# A minibinder against a bacterial DNA repair methyltransferase

An arginine stands out near the start of a target helix, offering a positive charge at its tip and a long hydrocarbon stem beneath. Around it lie small glycines and alanines, a second arginine and, on another helix, a phenylalanine. This site belongs to a bacterial methylated-DNA--protein-cysteine methyltransferase.

Target sequence: MEKTCWAKYDSPIGLVLVASDDGGIKAVGLAEREKDFISRLSSPVERPSEFCALFRSFDEYFRGKPVEFKVSLSLKGSEFDLAVWRALQKIKWGSVKSYGEIAGSIGKPGAARAVGGACGRNPVPLIIPCHRVLASGGRPGGFSCGIEIKKKLLEIEGIGYRL

Starting minibinder, 75 residues: MSFKLSKEEIIDRLKSLLFDFEYEGDSNEEFAINLKYMLEGDEEFYKKLYELFKDLDKEGIIKKGKEVLKELESQ

Predicted starting complex, target first:
């Protein structure tokens, strides 16, 4: 289980890179250099045909349509990270949560800082919607792929935010 | 295969926790909770830090935490 299929998708927000193994999607890069993305994959093989259905979902998403990405995920992380990422998956298109709300929802009130860390470690941004988590006062907060990409995703979904 | 943190990850996470604790108004309880979950992946190191911090006030935790970081970075 060390072969990793990958492909690239041209989007209105820039290059989107995806990778999968036998367990499902394991990595997404937003505005990431292709060589940097590939360097973190085990035995990478470019295979766009593995992602046709996912890319059709991306077409819908970037047209501003509500989309649920119905794909299997192959994720590694601590139990805490996995719990956070599962909670992020429940945030509907066009909706938001705060870091504190996510902490409460996983039974860890007071762990908003650790939730922020887990969001930054999200291996599959876009598919797991860490961009839908906002800081205090409705500000965008941080984002692993850069704040400008986060703002673009929020705008696609019609989500208001404060600077 | 169990999840495990590298030394570099431990350093980065502890720096972030101590910064938030010192400068962002986090309570001792919030620091303890976030320390636990940010260091999930190195239980022995977490337990070591817990023992170092458990009887200290906020200023003591910040001072001791910075000493631990300095020691890790000197490796």
């Amino acid at each position: 289980m060390e072969k990793t299929c990958w492909a690239k998708y041209d989007s209105p927000i820039g290059l989107v890179l995806v990778a999968s193994d036998d367990g499902g999607i394991k990595a997404v890069g937003l505005a990431e250099r292709e060589k940097d993305f590939i360097s973190r994959l085990s035995s990478p093989v470019e295979r766009p045909s593995e992602f046709c259905a996912l890319f059709r979902s991306f077409d819908e998403y970037f047209r501003g349509k509500p989309v649920e990405f119905k794909v299997s995920l192959s994720l590694k992380g601590s139990e805490f990270d996995l719990a956070v990422w599962r909670a992020l998956q429940k945030i509907k298109w066009g909706s938001v949560k705060s870091y504190g709300e996510i902490a409460g929802s996983i039974g860890k009130p007071g762990a908003a800082r650790a939730v922020g860390g887990a969001c930054g470690r999200n291996p599959v941004p876009l598919i797991i919607p860490c961009h839908r988590v906002l800081a205090s006062g409705g500000r965008p907060g941080g984002f692993s792929c850069g704040i400008e990409i986060k703002k673009k995703l929020l705008e696609i979904e019609g989500i208001g935010y404060r600077l | 295969m169990s999840f495990k943190l590298s030394k570099e990850e431990i350093i980065d996470r502890l720096k972030s926790l101590l910064f938030d604790f010192e400068y962002e108004g986090d309570s001792n309880e919030e620091f303890a909770i976030n320390l636990k979950y940010m260091l999930e992946g190195d239980e022995e190191f977490y337990k070591k830090l817990y023992e170092l911090f458990k009887d200290l006030d906020k200023e003591g935790i910040i001072k001791k935490g910075k000493e631990v970081l300095k020691e890790l970075e000197s490796q």

All structures and shifts in binding here are computed from modelled interfaces, not measured. Each mutant is made from, and compared with, the working design, meaning the best so far.

## The binder's loops and second helix

Problem: Binder loop residue Glu24 rests against target Arg113, while Glu30 in helix 2 grazes target Gly110. Is it correct that Glu24Tyr with Glu30Leu outperforms the starting design in predicted binding?

Solution: No, it underperforms badly and is dropped. The model cannot place it reliably, so no contacts show which lost acid or added hydrophobic group is responsible.

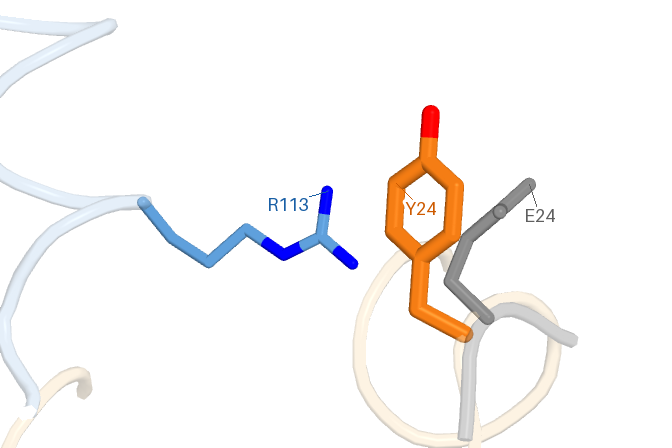
Glu24Tyr is overlaid on the earlier pose near Arg113, with the old side chain gray, the new one orange and the target blue. Each close-up shows one of several predicted models, with close polar atoms joined by dashes; the description keeps to bonds found in a majority of the models.

Problem: Binder loop residue Phe3 lies against target Gly77 and Ser78. How does Phe3Tyr affect predicted binding?

Solution: It probably matches the working design, which stays. Tyrosine covers the same residues, suggesting that its extra hydroxyl adds little.

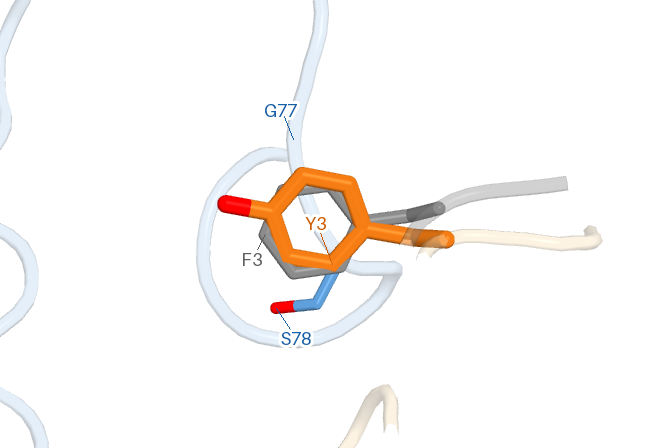
Phe3Tyr is shown with target Gly77 and Ser78.

Problem: Binder loop residue Asp26 forms a salt bridge with target Arg113. Asn34, in helix 2, hydrogen-bonds to the target backbone at Gly110, Arg113 and Ala114 and touches Ala111. Does Asp26His with Asn34Ile retain, exceed or fall short of the working design's predicted binding?

Solution: It falls far short, has no dependable placement and is discarded. Histidine lacks the negative charge and isoleucine's side chain cannot hydrogen-bond, so either could be to blame.

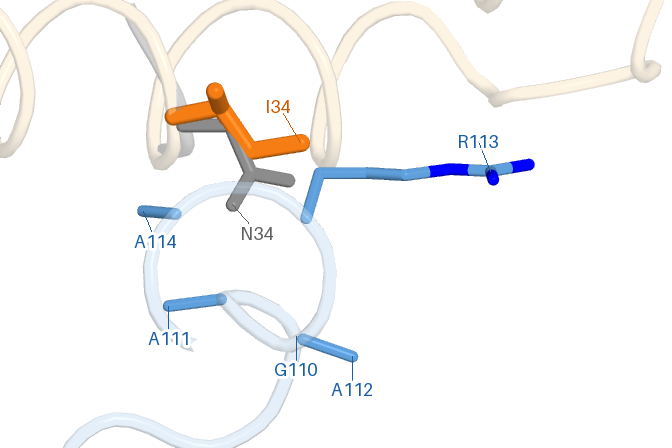
Asn34Ile is overlaid on the earlier pose beside target Gly110 through Ala114.

Problem: Binder loop residue Glu40 touches target Ser78 and Phe80, hydrogen-bonding to the serine and to the Phe80 backbone, close to the like charge of Glu79. Is Glu40Tyr bad news for binding?

Solution: Yes, predicted binding suffers, and Glu40 stays. Tyrosine meets Glu79 and Phe80 and hydrogen-bonds to Glu79, but gives up both original bonds. These apparently outweigh any relief from charge repulsion.

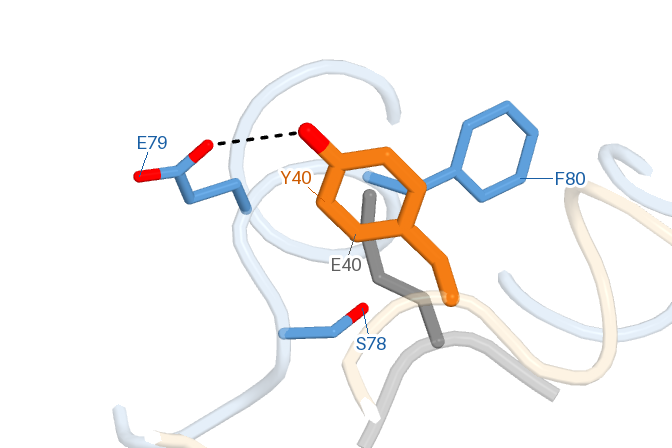
Glu40Tyr appears with target Ser78, Glu79 and Phe80.

Problem: Tyr37, in binder helix 2, leans on target Phe80 and Lys108. Is it correct that Tyr37Glu outperforms the working design?

Solution: No, it is predicted to underperform severely, and Tyr37 stays. No convincing complex emerges. A ring can cover both a phenylalanine and a lysine's stem, and glutamate probably cannot replace that surface, even with a charge opposite to the lysine's.

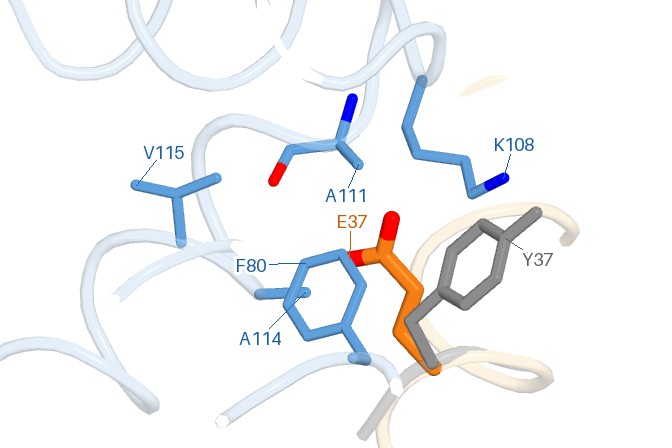
Tyr37Glu is overlaid on the earlier pose near target Phe80, Lys108 and Ala111.

Problem: In the binder's loops, Phe3 touches target Gly77 and Ser78, and Glu40 hydrogen-bonds to Ser78 and the Phe80 backbone. How does Phe3Leu with Glu40Asn affect predicted binding?

Solution: It probably underperforms and is set aside. Leu3 makes no lasting contact, while Asn40 touches only Ser78, without the hydrogen bonds. Both side chains may be too short, though their effects cannot be separated.

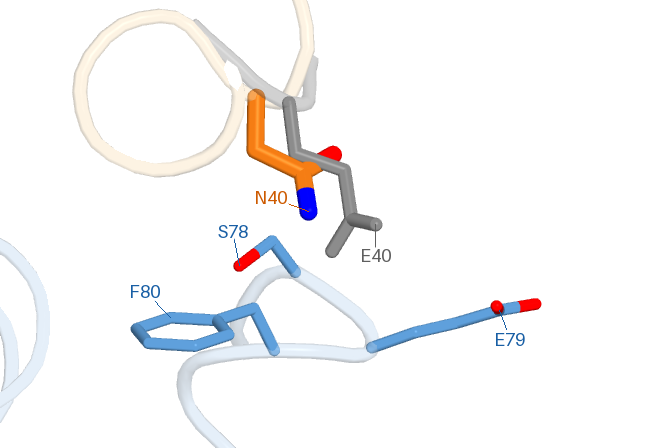
Glu40Asn is shown with target Ser78, Glu79 and Phe80.

Problem: From binder helix 2, Asn34 bonds to the target backbone at Gly110, Arg113 and Ala114. Does Asn34Ser retain, exceed or fall short of the working design's predicted binding?

Solution: It falls far short, with no reliable bound arrangement, so Asn34 remains. Polarity alone seems insufficient: serine's short hydroxyl probably cannot span backbone groups that an amide reaches as both donor and acceptor.

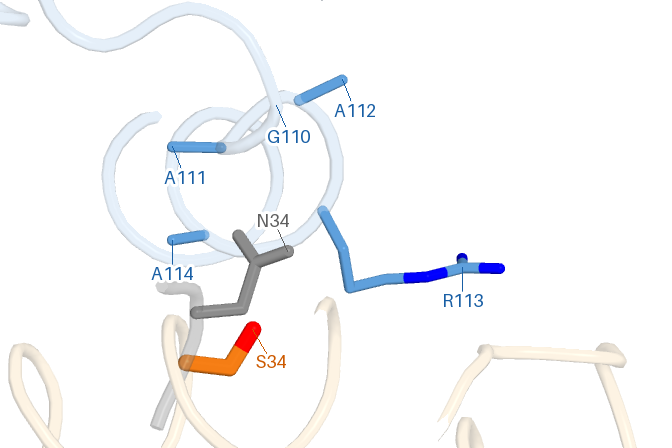
Asn34Ser appears beside target Gly110 through Ala114.

## Around the target's arginines

Problem: Binder Phe3 lies on the target's Gly77 and Ser78, and Arg13 in helix 1 touches target Arg121 despite their shared charge. Is Phe3Thr with Arg13Lys bad news for binding?

Solution: Yes, predicted binding suffers greatly, and neither change is kept. The binder's placement becomes uncertain. Losing the aromatic ring or arginine's flat guanidinium group could cost packing, but the pair does not reveal which matters.

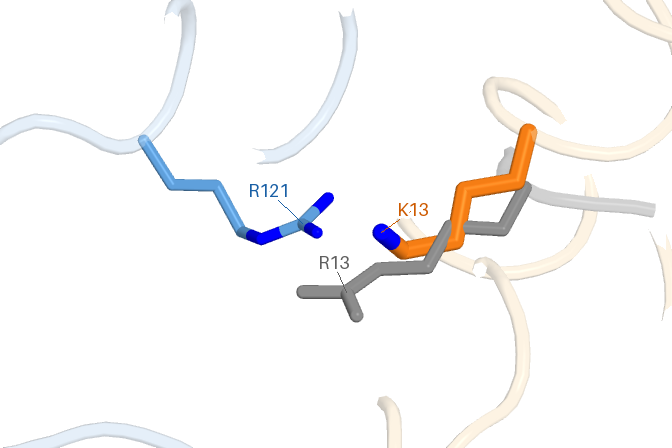
Arg13Lys is shown with target Arg121.

Problem: Binder loop residue Asp26 pairs with the charge of target Arg113. Is it correct that Asp26Tyr outperforms the working design?

Solution: No, it is predicted to underperform, so Asp26 stays. Tyrosine touches Arg113, and binder Glu24 takes over the salt bridge, while Glu40 loses its hydrogen bond to target Ser78. The substitute bridge apparently does not cover these losses.

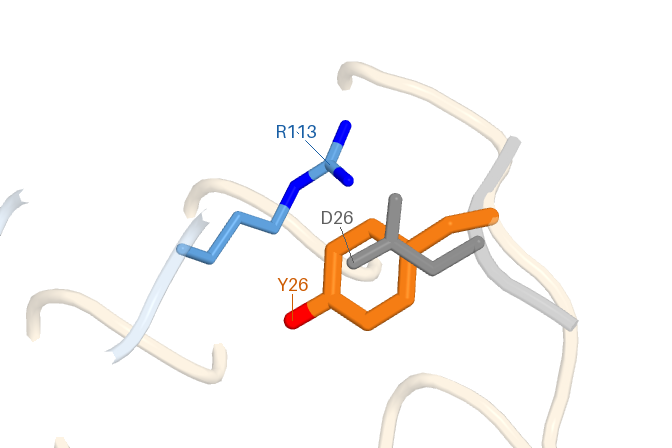
Asp26Tyr appears beside target Arg113.

Problem: Binder Phe3 contacts target Gly77 and Ser78, and Met38 in helix 2 rests on target Ala114. How does Phe3Tyr with Met38Glu affect predicted binding?

Solution: It probably outperforms by a wide margin, and both changes enter the working design. Tyr3 keeps the old contacts. Glu38 still touches Ala114 and adds a salt bridge to target Arg121, despite the target's acidic Asp81 nearby, while binder Tyr37 gains contact with Ala111. Since Phe3Tyr alone is neutral, Glu38 and its charge pairing likely supply the gain.

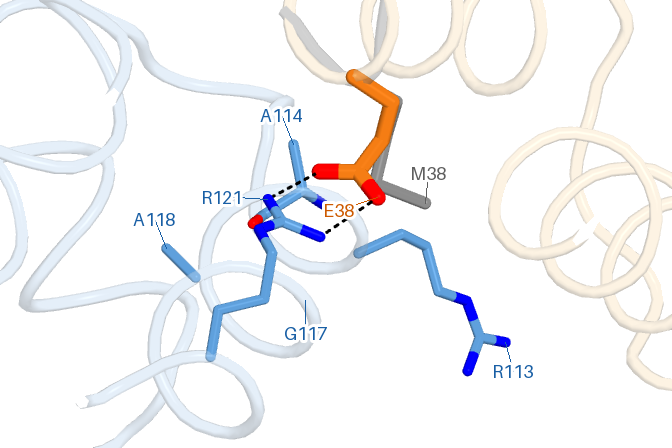
Met38Glu is shown with target residues including Ala114, Gly117 and Arg121.

Problem: Asp20, in binder helix 1, lies against target Arg113 and forms a salt bridge with it. Does Asp20Phe retain, exceed or fall short of the working design's predicted binding?

Solution: It exceeds it, and Phe20 is carried forward. The bridge disappears, but the ring rests on Arg113. Aromatic faces suit arginine's stem and flat charged tip, and with binder Asp26 already supplying a countercharge, packing may be worth more here than another acid.

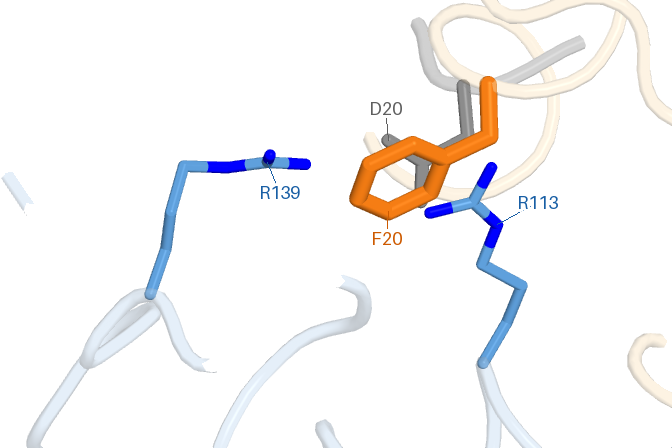
Asp20Phe appears with target Arg113 and Arg139.

Problem: In binder helix 2, Tyr37 touches target Phe80, Lys108 and Ala111, while Glu38 touches Ala114 and bridges to Arg121. Is Tyr37Phe with Glu38Asp bad news for binding?

Solution: Yes, predicted binding drops sharply, and the pair is rejected. Phe37 loses only Ala111, and Asp38 keeps both partners while no longer sitting close to target Asp81. The hydroxyl or glutamate's reach may matter, but these modest differences do not explain so large a fall.

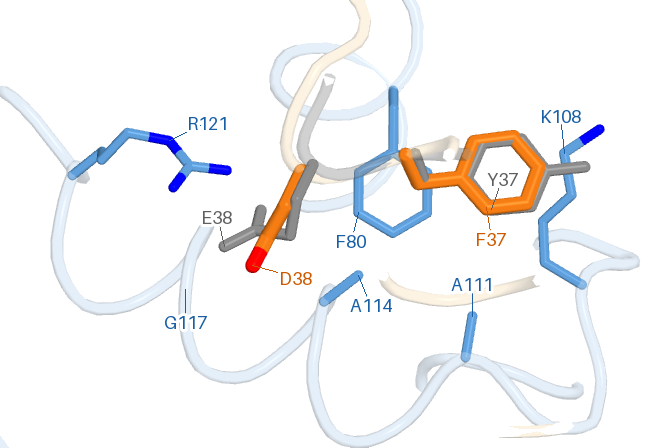
Tyr37Phe and Glu38Asp are shown with target Phe80, Lys108, Ala111, Ala114, Gly117 and Arg121.

## The binding face and its surrounding helices

Problem: Glu8 and Phe19, in binder helix 1, have no persistent target contact. Is it correct that Glu8Ser with Phe19Asn outperforms the working design?

Solution: No, predicted performance is on par, and the working design stands. The new residues do not engage the target either, which probably explains the tie.

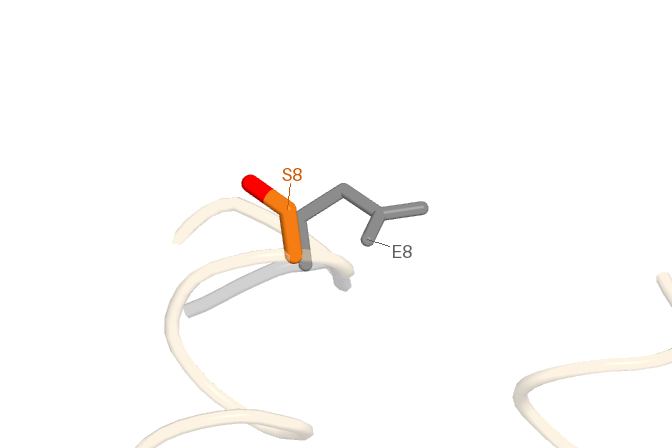
Glu8Ser is shown with no target residue close enough to draw.

Problem: Binder Phe20 rests on target Arg113, and Glu38 touches Ala114 and pairs with Arg121. How does Phe20Trp with Glu38Ile affect predicted binding?

Solution: It probably underperforms and is not kept. Trp20 still meets Arg113 and Ile38 still meets Ala114, but the salt bridge is gone. That loss is a plausible cause, although the larger ring may also contribute.

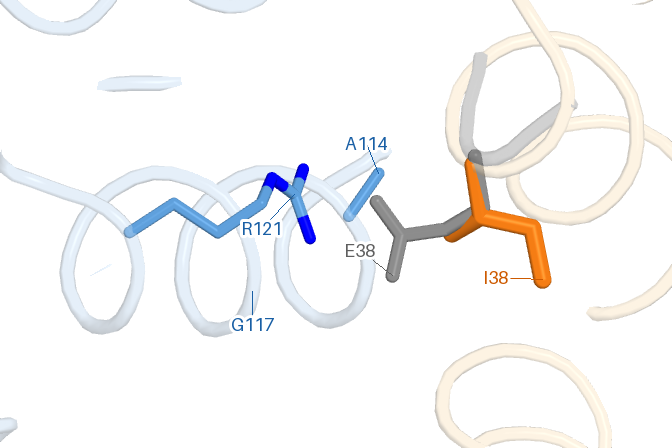
Glu38Ile appears with target Ala114, Gly117 and Arg121.

Problem: Glu59 and Lys64, in binder helix 4, make no lasting contact with the target. Does Glu59Lys with Lys64Arg retain, exceed or fall short of the working design's predicted binding?

Solution: It retains it, and is not adopted. Neither replacement finds a target partner, so even a charge reversal seems to matter little here.

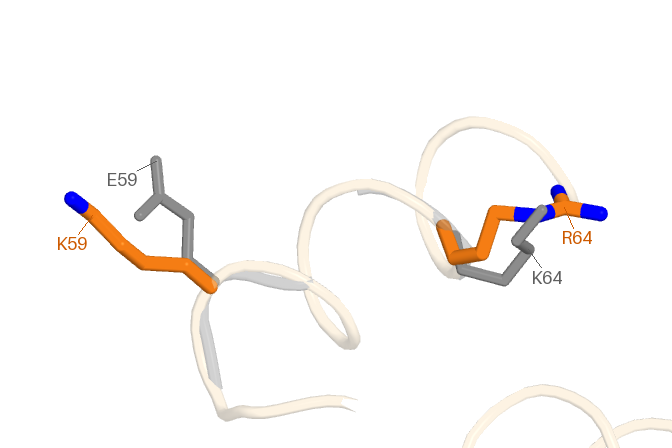
Glu59Lys and Lys64Arg are shown with no target residue in drawing range.

Problem: Glu38, in binder helix 2, touches target Ala114 and bridges to Arg121, close to Asp81. Is Glu38Arg bad news for binding?

Solution: Yes, predicted binding suffers heavily, and Glu38 stays. The model settles on no trustworthy complex. Arginine might in principle pair with Asp81, but its bulk and repulsion from Arg121 probably dominate.

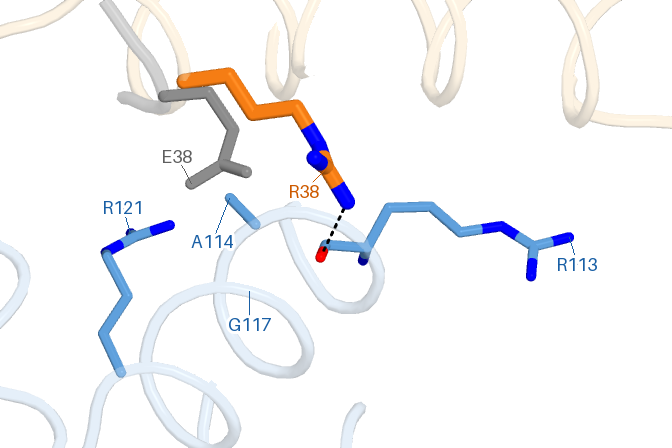
Glu38Arg appears with target Arg113, Ala114, Gly117 and Arg121.

Problem: Binder Asp12 in helix 1 and Lys47 in helix 3 lack stable target partners. Is it correct that Asp12Lys with Lys47Glu outperforms the working design?

Solution: No, the prediction is on par, and neither change is kept. Both positions remain unengaged, suggesting that charge matters mainly where it meets the target directly.

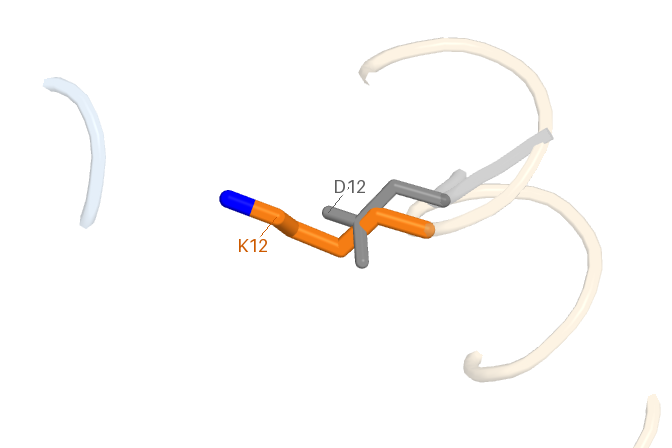
Asp12Lys is shown with no target residue near enough to include.

Problem: Val68, in binder helix 4, has no regular contact with the target. How does Val68Ile affect predicted binding?

Solution: It probably matches the working design, which is unchanged. Isoleucine also stays clear of the target, and the binder seems to accommodate its extra carbon.

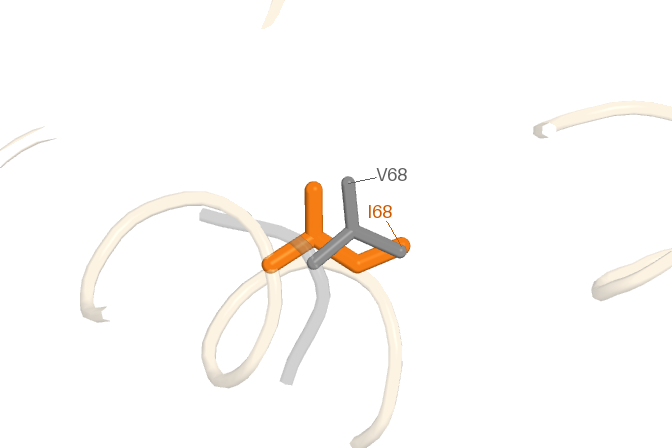
Val68Ile appears with no target residue close enough to show.

Problem: Binder loop residue Asp26 touches target Arg113 and forms a salt bridge with it, while Ile33 in helix 2 sits on Ala111. Does Asp26Thr with Ile33Leu retain, exceed or fall short of the working design's predicted binding?

Solution: It falls far short and is discarded. Thr26 loses hold of the target, Leu33 touches Gly110 as well as Ala111, and binder Glu38 is no longer close to target Asp81. The lost bridge is a likely contributor, as with Asp26Tyr, but leucine's share is unknown.

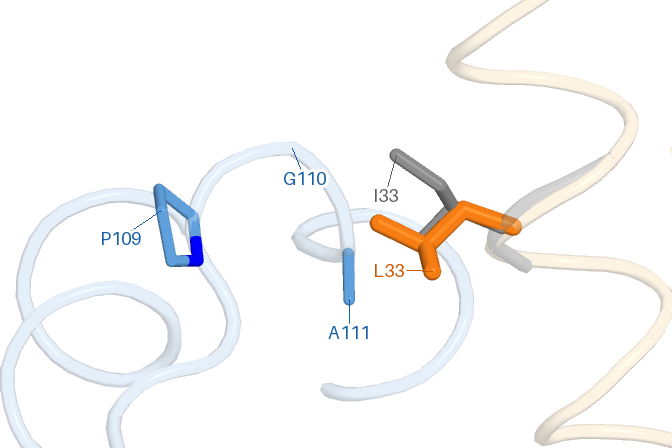
Ile33Leu is shown with target Pro109, Gly110 and Ala111.

## The whole interface

The best design overall carries Phe3Tyr, Asp20Phe and Met38Glu. It is predicted to bind far better than the starting design, and its interface is modelled with confidence.

Final sequence: MSYKLSKEEIIDRLKSLLFFFEYEGDSNEEFAINLKYELEGDEEFYKKLYELFKDLDKEGIIKKGKEVLKELESQ

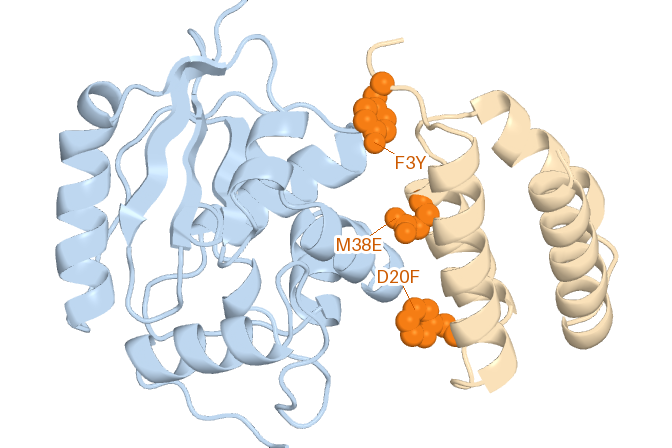
The final complex has the target in pale blue and the binder in pale orange, with side chains that differ from the start as orange spheres.

The predictions favor an acidic partner for each of the site's arginines: binder Glu38 for target Arg121, and Asp26 for Arg113. With Asp26 in place, they prefer phenylalanine to another acid at binder position 20, where the ring lies against Arg113.

They also favor keeping the binder's Asn34 amide against the target backbone, its Tyr37 ring against Phe80 and Lys108, and Glu40 bonded to the Phe80 backbone. Phenylalanine and tyrosine serve about equally at position 3. Binder Arg13, Glu24, Glu30 and Ile33 change only within losing pairs, so keeping them is prudent, though their individual worth is unknown.

The changes to avoid, by these predictions, are a positive charge at binder position 38, a short side chain at 34, an acid at 37, and loss of the acid at 26 or 40. Even conservative changes at 37 and 38 are costly together, whereas those tried away from the interface leave predicted binding about the same.